Substitutions in a minibinder against D,D-heptose 1,7-bisphosphate phosphatase

The target is D,D-heptose 1,7-bisphosphate phosphatase from Candidatus Rokubacteria bacterium.

Target sequence: MSAPKRALFVDWGGTLARTRDNRTVVDAAGHPVLMPNVTATLRRERPRYDLCFIVSNQARISKGEISDAEVIGRFAWANGQLGGPFTGWRLCPHTDADACDCRKPRPGMFLELARLHGVDLSASTHVGDSEKDRDAAAAAGVGTFVWARDFFAWADAPSRE

Starting minibinder sequence: MEIVEIKFGDKEAKVDLKELKNVIMFHSGFDIDKFIEYLSKYGFTLTKEEAIELLQEIIEEYLK

Backbone model:
């Protein structure tokens, strides 16, 4: 009988990858531009968890503005650049109007990954940059939510001064 | 049925494109360990890093 697994769930836009107007910023080669300190932080933090997943709302897919293959290609490229920390990912292609169970702040992506991988959600962490991330984590029973700016120690983190 | 060829190093295999797409792109997600398991059925023994490289090549060649 295997022990319950701790997962690190990480948002994409504004967390792992820089965004502008809700679009991933890409460089001249078409690759996503990673947020500051992502590589160093994941190298340090990833070993504290059994599993690591990207969980991302990607409504532009259902709007026909980007293909799922292109989004998955960005995730795969980032995974390679970061040394392969991700066990996998879930994306939600739906808009708010689609009334799906997966679009954050609904918990569906977390719940499905937990069922598939034997995750103890109460022992797991979600990192995100929006209230939708925090609320999805709470709804799923993820034990710890961390703001991306705090997790990655970005220069604009709240001052204690 | 559309059969495509995937290659890594000296190994190559012919796979059903629909089956490959389902492993890589099913709408709800991706699992690196399941992808490696799928590839092992075709004789590939890849590290996670190698599987990620192959994934990127498959996306560029067959899924764009």
């Amino acid at each position: 009988m295997s022990a319950p697994k701790r997962a690190l769930f990480v948002d994409w836009g504004g967390t792992l990858a820089r965004t502008r107007d809700n679009r991933t910023v890409v460089d001249a080669a078409g690759h996503p531009v990673l947020m500051p300190n992502v590589t160093a932080t994941l190298r340090r933090e990833r070993p504290r968890y059994d599993l690591c997943f990207i969980v991302s709302n990607q409504a532009r897919i259902s709007k026909g503005e980007i293909s799922d293959a292109e989004v998955i290609g960005r995730f795969a490229w980032a995974n390679g650049q970061l040394g392969g920390p991700f066990t996998g990912w879930r994306l939600c292609p739906h808009t708010d109007a689609d009334a799906c169970d997966c679009r954050k702040p609904r918990p569906g992506m977390f719940l499905e990954l937990a069922r598939l991988h034997g995750v103890d959600l109460s022992a797991s962490t979600h990192v995100g940059d929006s209230e939708k991330d925090r609320d999805a984590a709470a709804a799923a029973g993820v034990g710890t939510f961390v703001w991306a700016r705090d997790f990655f120690a970005w220069a604009d983190a709240p001052s204690r001064e | 049925m559309e059969i495509v060829e995937i290659k890594f190093g000296d190994k190559e295999a012919k796979v059903d494109l629909k089956e490959l797409k389902n492993v890589i792109m099913f709408h709800s997600g991706f699992d690196i360990d399941k992808f490696i398991e799928y590839l092992s059925k075709y004789g590939f023994t890849l590290t996670k890093e190698e599987a990620i490289e192959l994934l990127q090549e498959i996306i560029e060649e067959y899924l764009k």

All structures and outcomes described here are computed predictions, and none has been checked by experiment.

1. What does Met25Ile/Leu55Phe do to the starting binder? Its Met25 rests against target Ala69 and Ile72, and its Leu55 against target Ala76 and Trp89.

Prediction: The variant ranks lower, so the starting design remains the reference, the best so far and the basis for the next round. No reliable binding arrangement emerges. Both substitutions are hydrophobic, which suggests a problem of shape, though neither can be blamed individually.

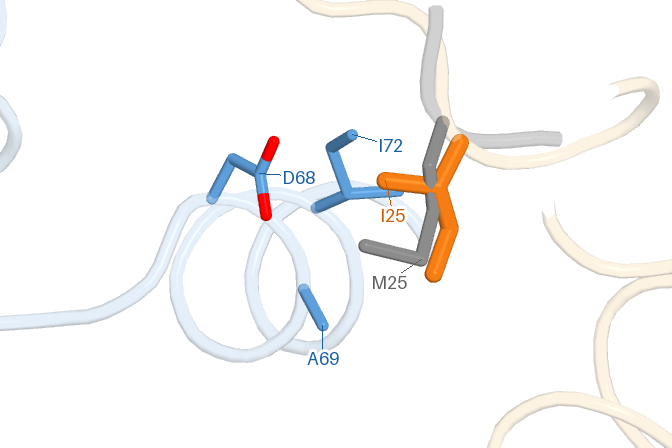
Met25Ile is shown with the old side chain in gray, the new one in orange, and target Asp68, Ala69 and Ile72 in blue. Dashes in these pictures mark polar contacts in a single prediction; the text follows the consensus of the predictions, so the two can differ.

2. How does Ser28His fare? Ser28, in a binder loop, only grazes target Trp89, Arg90 and Leu91.

Prediction: This design scores far above the reference and replaces it. His28 forms a backbone-to-backbone hydrogen bond with target Leu91 and settles against Leu91 and Pro93. The ring probably fills space that serine leaves open, helping to hold the loop against the target's strand.

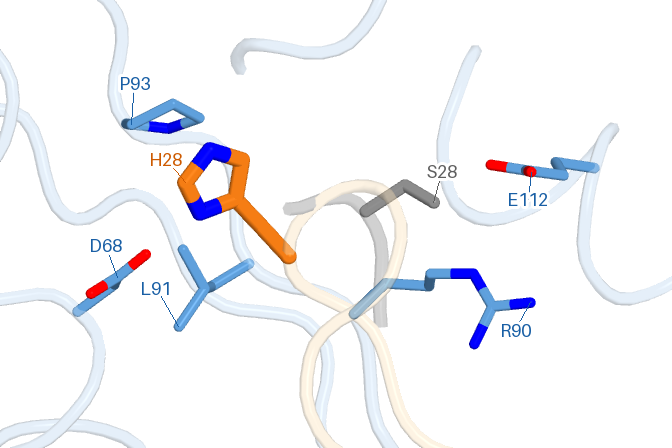
Ser28His is shown with target Asp68, Arg90, Leu91 and Pro93.

3. What follows from His28Ala/Gly29Gln? Binder His28 engages target Leu91 and Pro93, while Gly29, in a binder strand, lightly brushes target Trp89 and Arg90.

Prediction: The variant is a much poorer predicted binder and is dropped. It cannot be placed on the target with confidence. Losing the ring may remove useful packing, or glutamine may crowd a spot suited to glycine; this round cannot separate the two.

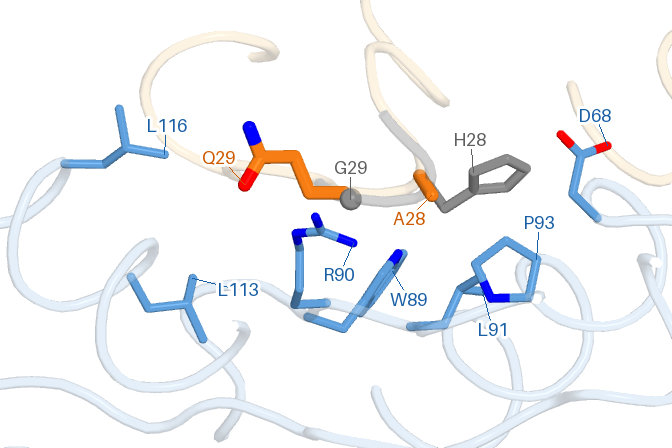
His28Ala/Gly29Gln appears beside target Trp89, Arg90, Leu91 and Pro93.

4. What is the effect of Asp31His/Ile59Asp? The binder's strand residue Asp31 hydrogen-bonds to target His117, and Ile59, in its third helix, lies against target Ile72 and Gly73.

Prediction: The predicted effect is strongly negative, and the reference stands. The binding geometry becomes uncertain. Placing a charge against a nonpolar patch is a plausible cost, although the change at position 31 may also contribute.

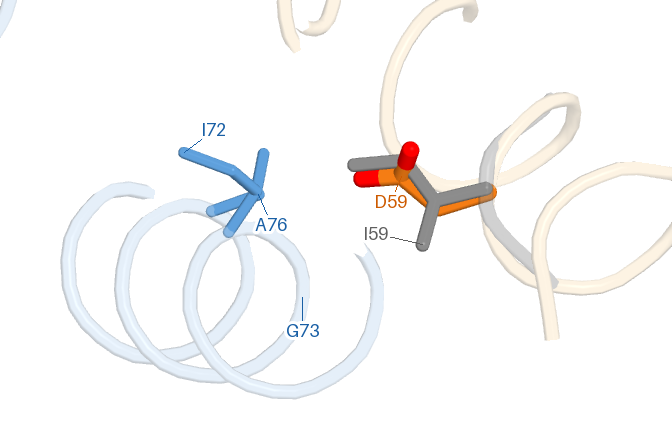
Ile59Asp, with the variant overlaid on the earlier design's pose, is shown with target Ile72, Gly73 and Ala76.

5. What happens with Lys64Leu? Lys64, the binder's C-terminal residue, has no lasting contact with the target.

Prediction: The design is predicted to bind much more tightly and becomes the reference. Leu64 leans on Ala69 and Glu70 of a target helix, probably extending the nonpolar interface over the alanine and the carbon portion of the glutamate. Binder Asp31 loses its hydrogen bond to target His117, so that bond appears dispensable.

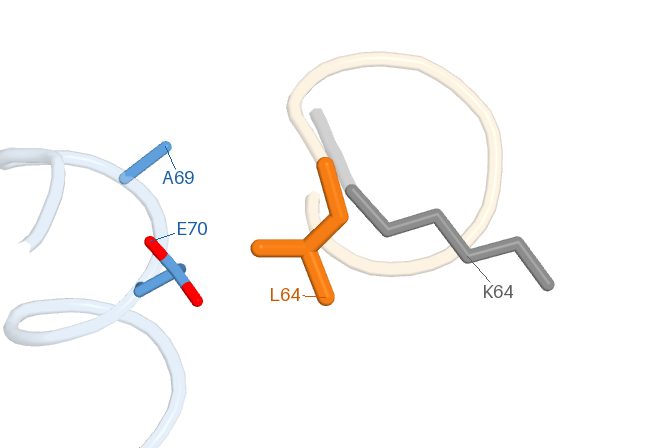
Lys64Leu is drawn next to target Ala69 and Glu70.

6. How does Lys34Thr compare with the reference? Lys34 sits in the binder's second helix and does not consistently touch the target.

Prediction: It scores below the reference, and lysine stays. Thr34 makes no stable contact either, so the contacts do not explain the result. Threonine's lower preference for helices is one possible cause.

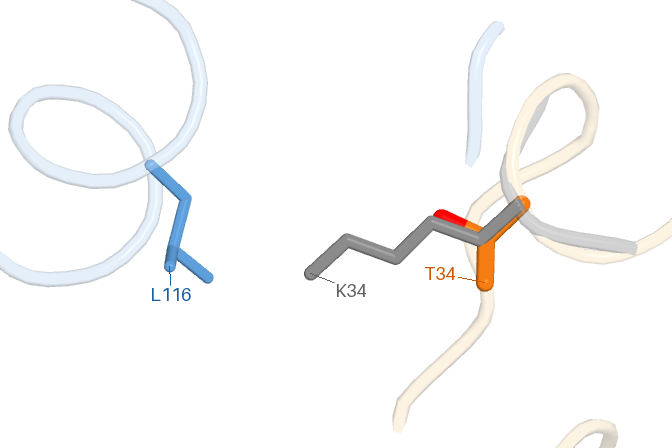
Lys34Thr is shown with target Leu116.

7. What does Leu55Asn do? Leu55, in the binder's third helix, nestles against target Ala76 and Trp89.

Prediction: The variant ranks far lower and is set aside. Asn55 only skims those residues, while the bond from binder Asp31 to target His117 returns. A polar amide seems a poor replacement for leucine between a methyl group and an aromatic ring.

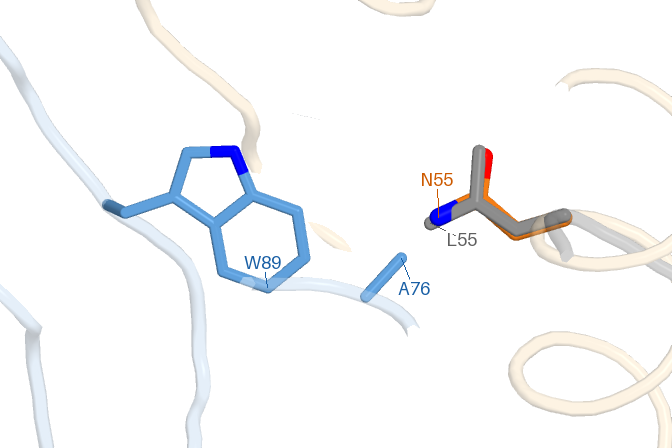
Leu55Asn appears with target Ala76 and Trp89.

8. Where does Ile32Phe/Ile59Leu rank? Ile32, in the binder's second helix, meets target Thr87 through packing and a backbone hydrogen bond; binder Ile59 covers target Ile72 and Gly73.

Prediction: It ranks about level with the reference, which is kept. Phe32 retains the backbone bond but packs against target Trp89, and Leu59 holds only Ile72. Binder Phe30 and Asp31 gain polar links to target Arg90, and Asp31 to His117, while binder Gln56 leaves target Trp77. Gains and losses may cancel.

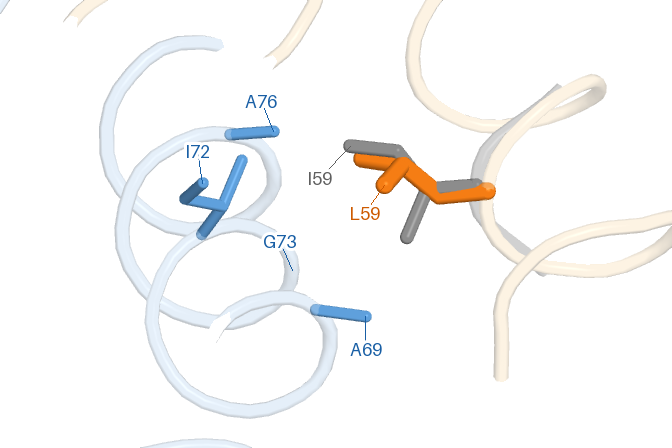
Ile59Leu is shown among target Ala69, Ile72, Gly73 and Ala76.

9. What comes of Ile32Val? Binder Ile32 rests on target Thr87, and their backbones share a hydrogen bond.

Prediction: The variant is predicted to bind more weakly, so isoleucine remains. Val32 preserves both interactions, leaving no clear explanation in the contacts. Its smaller side chain might support the local packing less well.

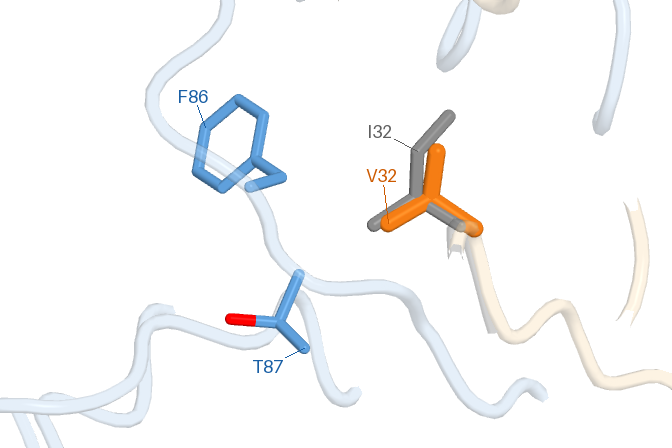
Ile32Val is drawn beside target Phe86 and Thr87.

10. How does the design respond to Phe30Trp/Leu64Tyr? The binder's strand residue Phe30 packs against target Trp89 and pairs with its backbone; binder Leu64 touches target Ala69 and Glu70.

Prediction: It scores far below the reference, and neither substitution is kept. Trp30 holds Trp89 and adds contacts with target Gly88 and Arg90, but Tyr64 loses Ala69, and binder His28 loses packing against target Asp68. Either larger ring could be disturbing the fit.

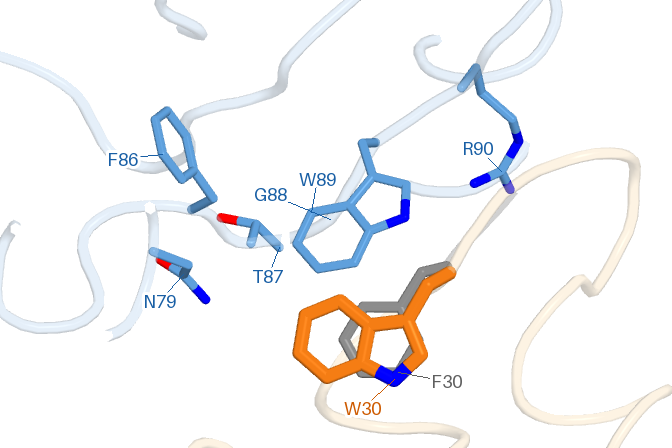
Phe30Trp is shown with target Thr87, Gly88, Trp89 and Arg90.

11. What is the result of Ile52Val/Gln56Val? In the binder's third helix, Ile52 lies against target Gly84, and Gln56 against target Ala76 and Trp77.

Prediction: The variant is a better predicted binder and becomes the reference. Val52 just brushes target Asn79, Gly80 and Gly84, and Val56 keeps only Ala76. These sparser contacts do not explain the gain. Compact side chains may let the helices sit together more comfortably, but neither substitution is tested alone.

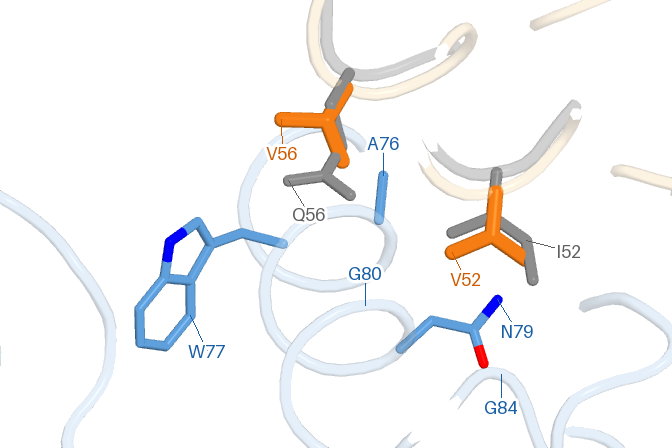
Ile52Val/Gln56Val appears with target Ala76, Trp77, Asn79, Gly80 and Gly84.

12. What does Ile32Met change? Binder Ile32 has both packing and a backbone hydrogen bond with target Thr87.

Prediction: The predicted effect is roughly neutral, and the reference stays. Met32 keeps the bond without the packing, suggesting that this packing is not essential. Binder Lys48 gains a hydrogen bond to the target's Gly84 backbone but approaches the like-charged target Arg46, and binder Asp31 stops packing against target His117.

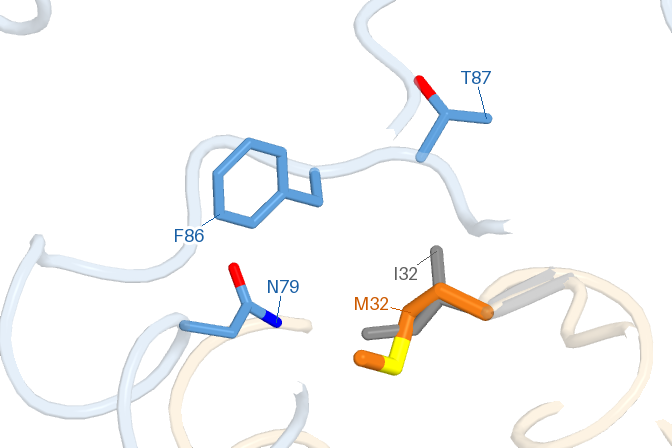
Ile32Met is drawn with target Asn79, Phe86 and Thr87.

13. How does Val52Lys fare? Binder Val52 makes only glancing contact with target Asn79, Gly80 and Gly84.

Prediction: This variant is predicted to bind far more weakly and is discarded. It has no dependable placement on the target. A long, charged side chain may lack room or access to water near the end of the target helix.

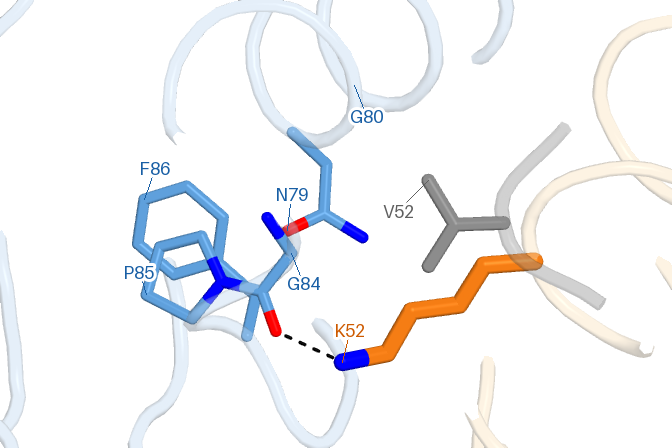
Val52Lys is shown near target Asn79, Gly80, Gly84, Pro85 and Phe86.

14. What happens with Tyr42Phe? Tyr42, in the binder's second helix, makes no persistent contact with the target.

Prediction: The ranking is essentially unchanged, and tyrosine is retained. Phe42 also stays clear of the interface, so the hydroxyl group probably matters little.

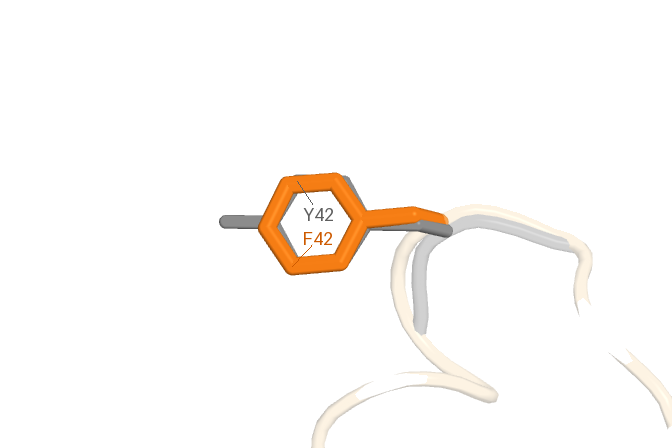
Tyr42Phe is shown with no target residue near enough to draw.

15. What is the effect of Ile32Met/Lys48Trp? Binder Ile32 contacts target Thr87, while Lys48, in the binder's third helix, has no regular partner on the target.

Prediction: The pair scores about the same as the reference and is not adopted. Met32 keeps only its backbone bond, and Trp48 lies against Thr87 and hydrogen-bonds to the target's Gly84 backbone. The polar links of round 8 reappear, but binder His28 loses a hydrogen bond to target Asp68. Since Ile32Met alone is also neutral, tryptophan seems to add little.

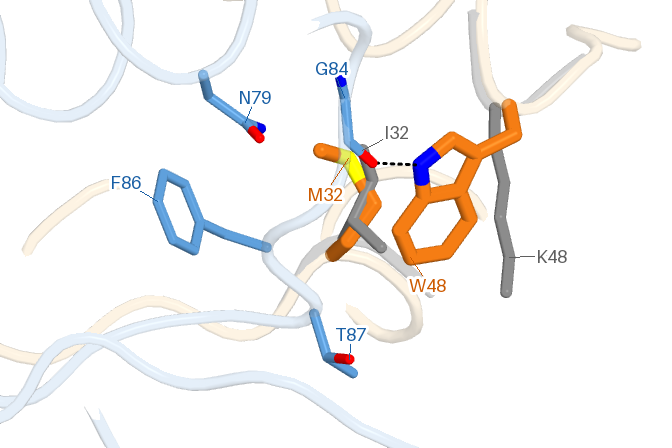
Ile32Met/Lys48Trp appears beside target Asn79, Gly84, Phe86 and Thr87.

16. What follows from Leu55Tyr? Binder Leu55 sits against target Ala76 and Trp89.

Prediction: The predicted effect is large and negative, so leucine stays. No trustworthy arrangement of the complex results. Together with asparagine in round 7 and, less directly, phenylalanine in round 1, this suggests a site suited to a medium-sized nonpolar side chain.

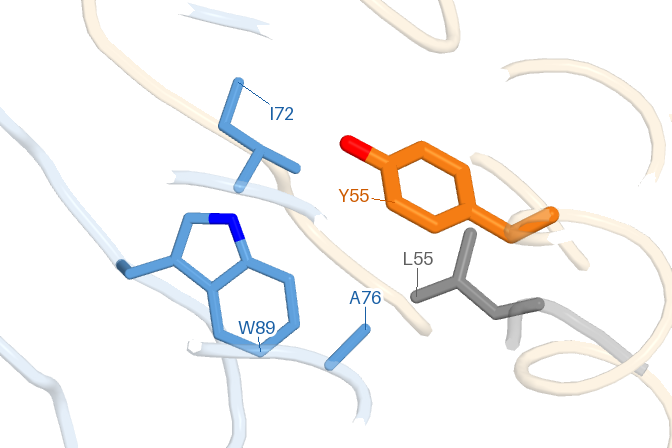
Leu55Tyr is drawn with target Ile72, Ala76 and Trp89.

17. Where does Lys48Trp/Leu63Phe rank? In the binder's third helix, Lys48 has no sustained target contact, and Leu63 only grazes target Ala69.

Prediction: It ranks lower, leaving the reference in place. Trp48 bonds to the target's Gly84 backbone and rests on Phe86 and Thr87, Phe63 still scarcely reaches Ala69, and the polar links of round 8 return. These contacts do not account for the decline. Round 15 casts some suspicion on Phe63 without isolating it.

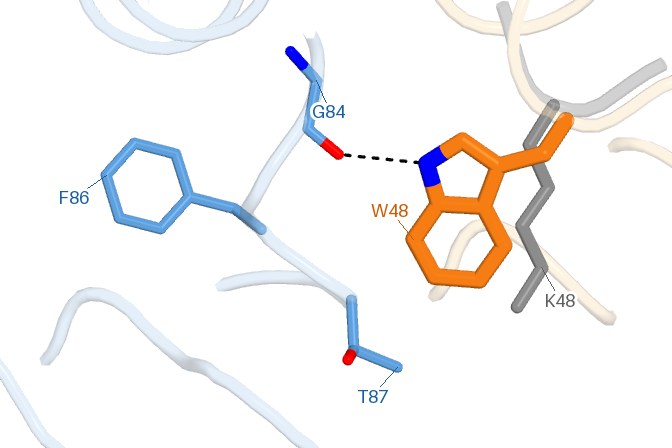
Lys48Trp is shown with target Gly84, Phe86 and Thr87.

18. What does Met25Phe do? Met25, in the binder's first helix, lies across target Asp68, Ala69 and Ile72.

Prediction: The result is a poorer predicted binder, and methionine is kept. Phe25 holds Ala69 and Ile72 but loses Asp68. Binder His28 also loses its bond and packing with Asp68, and binder Asp31 its packing with target His117. Flexible methionine probably follows this surface better than a rigid ring.

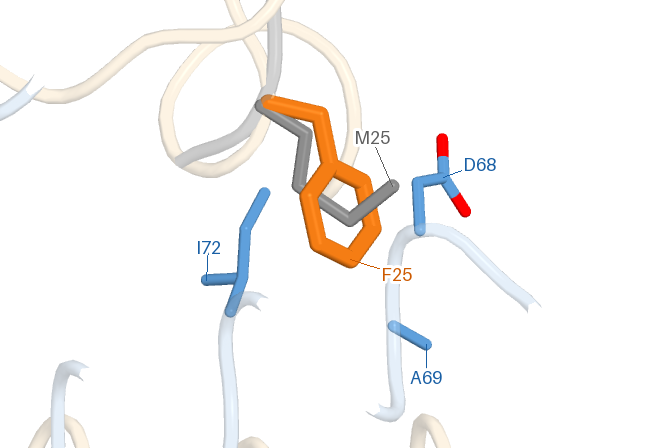
Met25Phe appears next to target Asp68, Ala69 and Ile72.

19. How does Tyr42Phe/Glu49Asp compare? Neither Tyr42, in the binder's second helix, nor Glu49, in its third, reliably touches the target.

Prediction: The variant ranks about even with the reference, which stands. Phe42 remains off the interface and Asp49 only skims target Gly83, probably too lightly to matter.

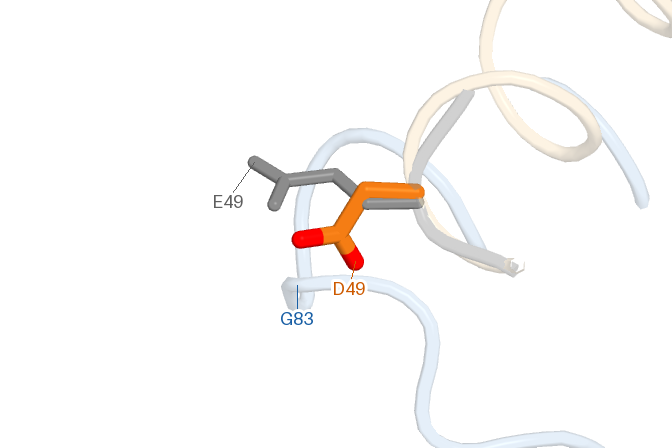
Glu49Asp is drawn with target Gly83.

The best design overall is the reference from round 11, carrying Ser28His/Ile52Val/Gln56Val/Lys64Leu. It ranks far higher than the starting design, and its interface is predicted with confidence.

Final minibinder sequence: MEIVEIKFGDKEAKVDLKELKNVIMFHHGFDIDKFIEYLSKYGFTLTKEEAVELLVEIIEEYLL

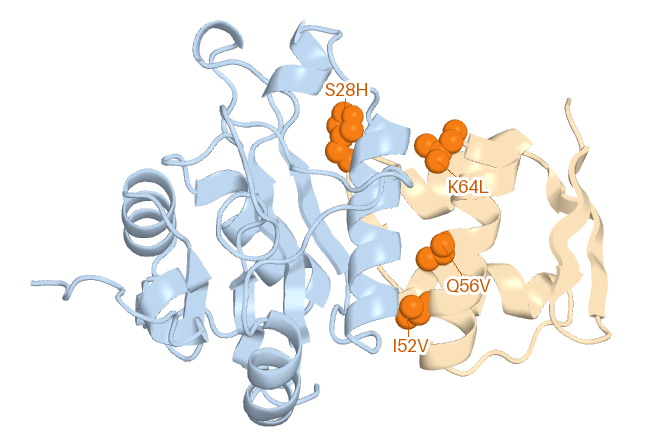
The whole final complex is shown with the target in pale blue, the binder in pale orange, and side chains that differ from the start as orange spheres.

What does this target want from a binder? The predictions favor backbone pairing along the target's Thr87 to Leu91 stretch, with binder His28 bonded to Leu91, Phe30 to Trp89 and Ile32 to Thr87. Histidine suits position 28, where it also packs against target Pro93 and hydrogen-bonds to Asp68. Position 32 accepts isoleucine or methionine more readily than the smaller valine.

They also favor moderately sized hydrophobic side chains along the neighboring target helix: binder Met25 on Asp68, Ala69 and Ile72, Leu55 between Ala76 and the strand's Trp89, Ile59 on Ile72 and Gly73, and Leu64 on Ala69 and Glu70. Valines at binder positions 52 and 56 are favored as a pair.

In the binder, the predictions argue against asparagine or tyrosine at 55, lysine at 52, phenylalanine at 25 and threonine at 34. Glutamine at 29, aspartate at 59 and larger rings at 30 and 64 are suspect, though seen only in paired substitutions. Extra polar bonds to target Arg90, His117 or Gly84 bring no evident predicted benefit.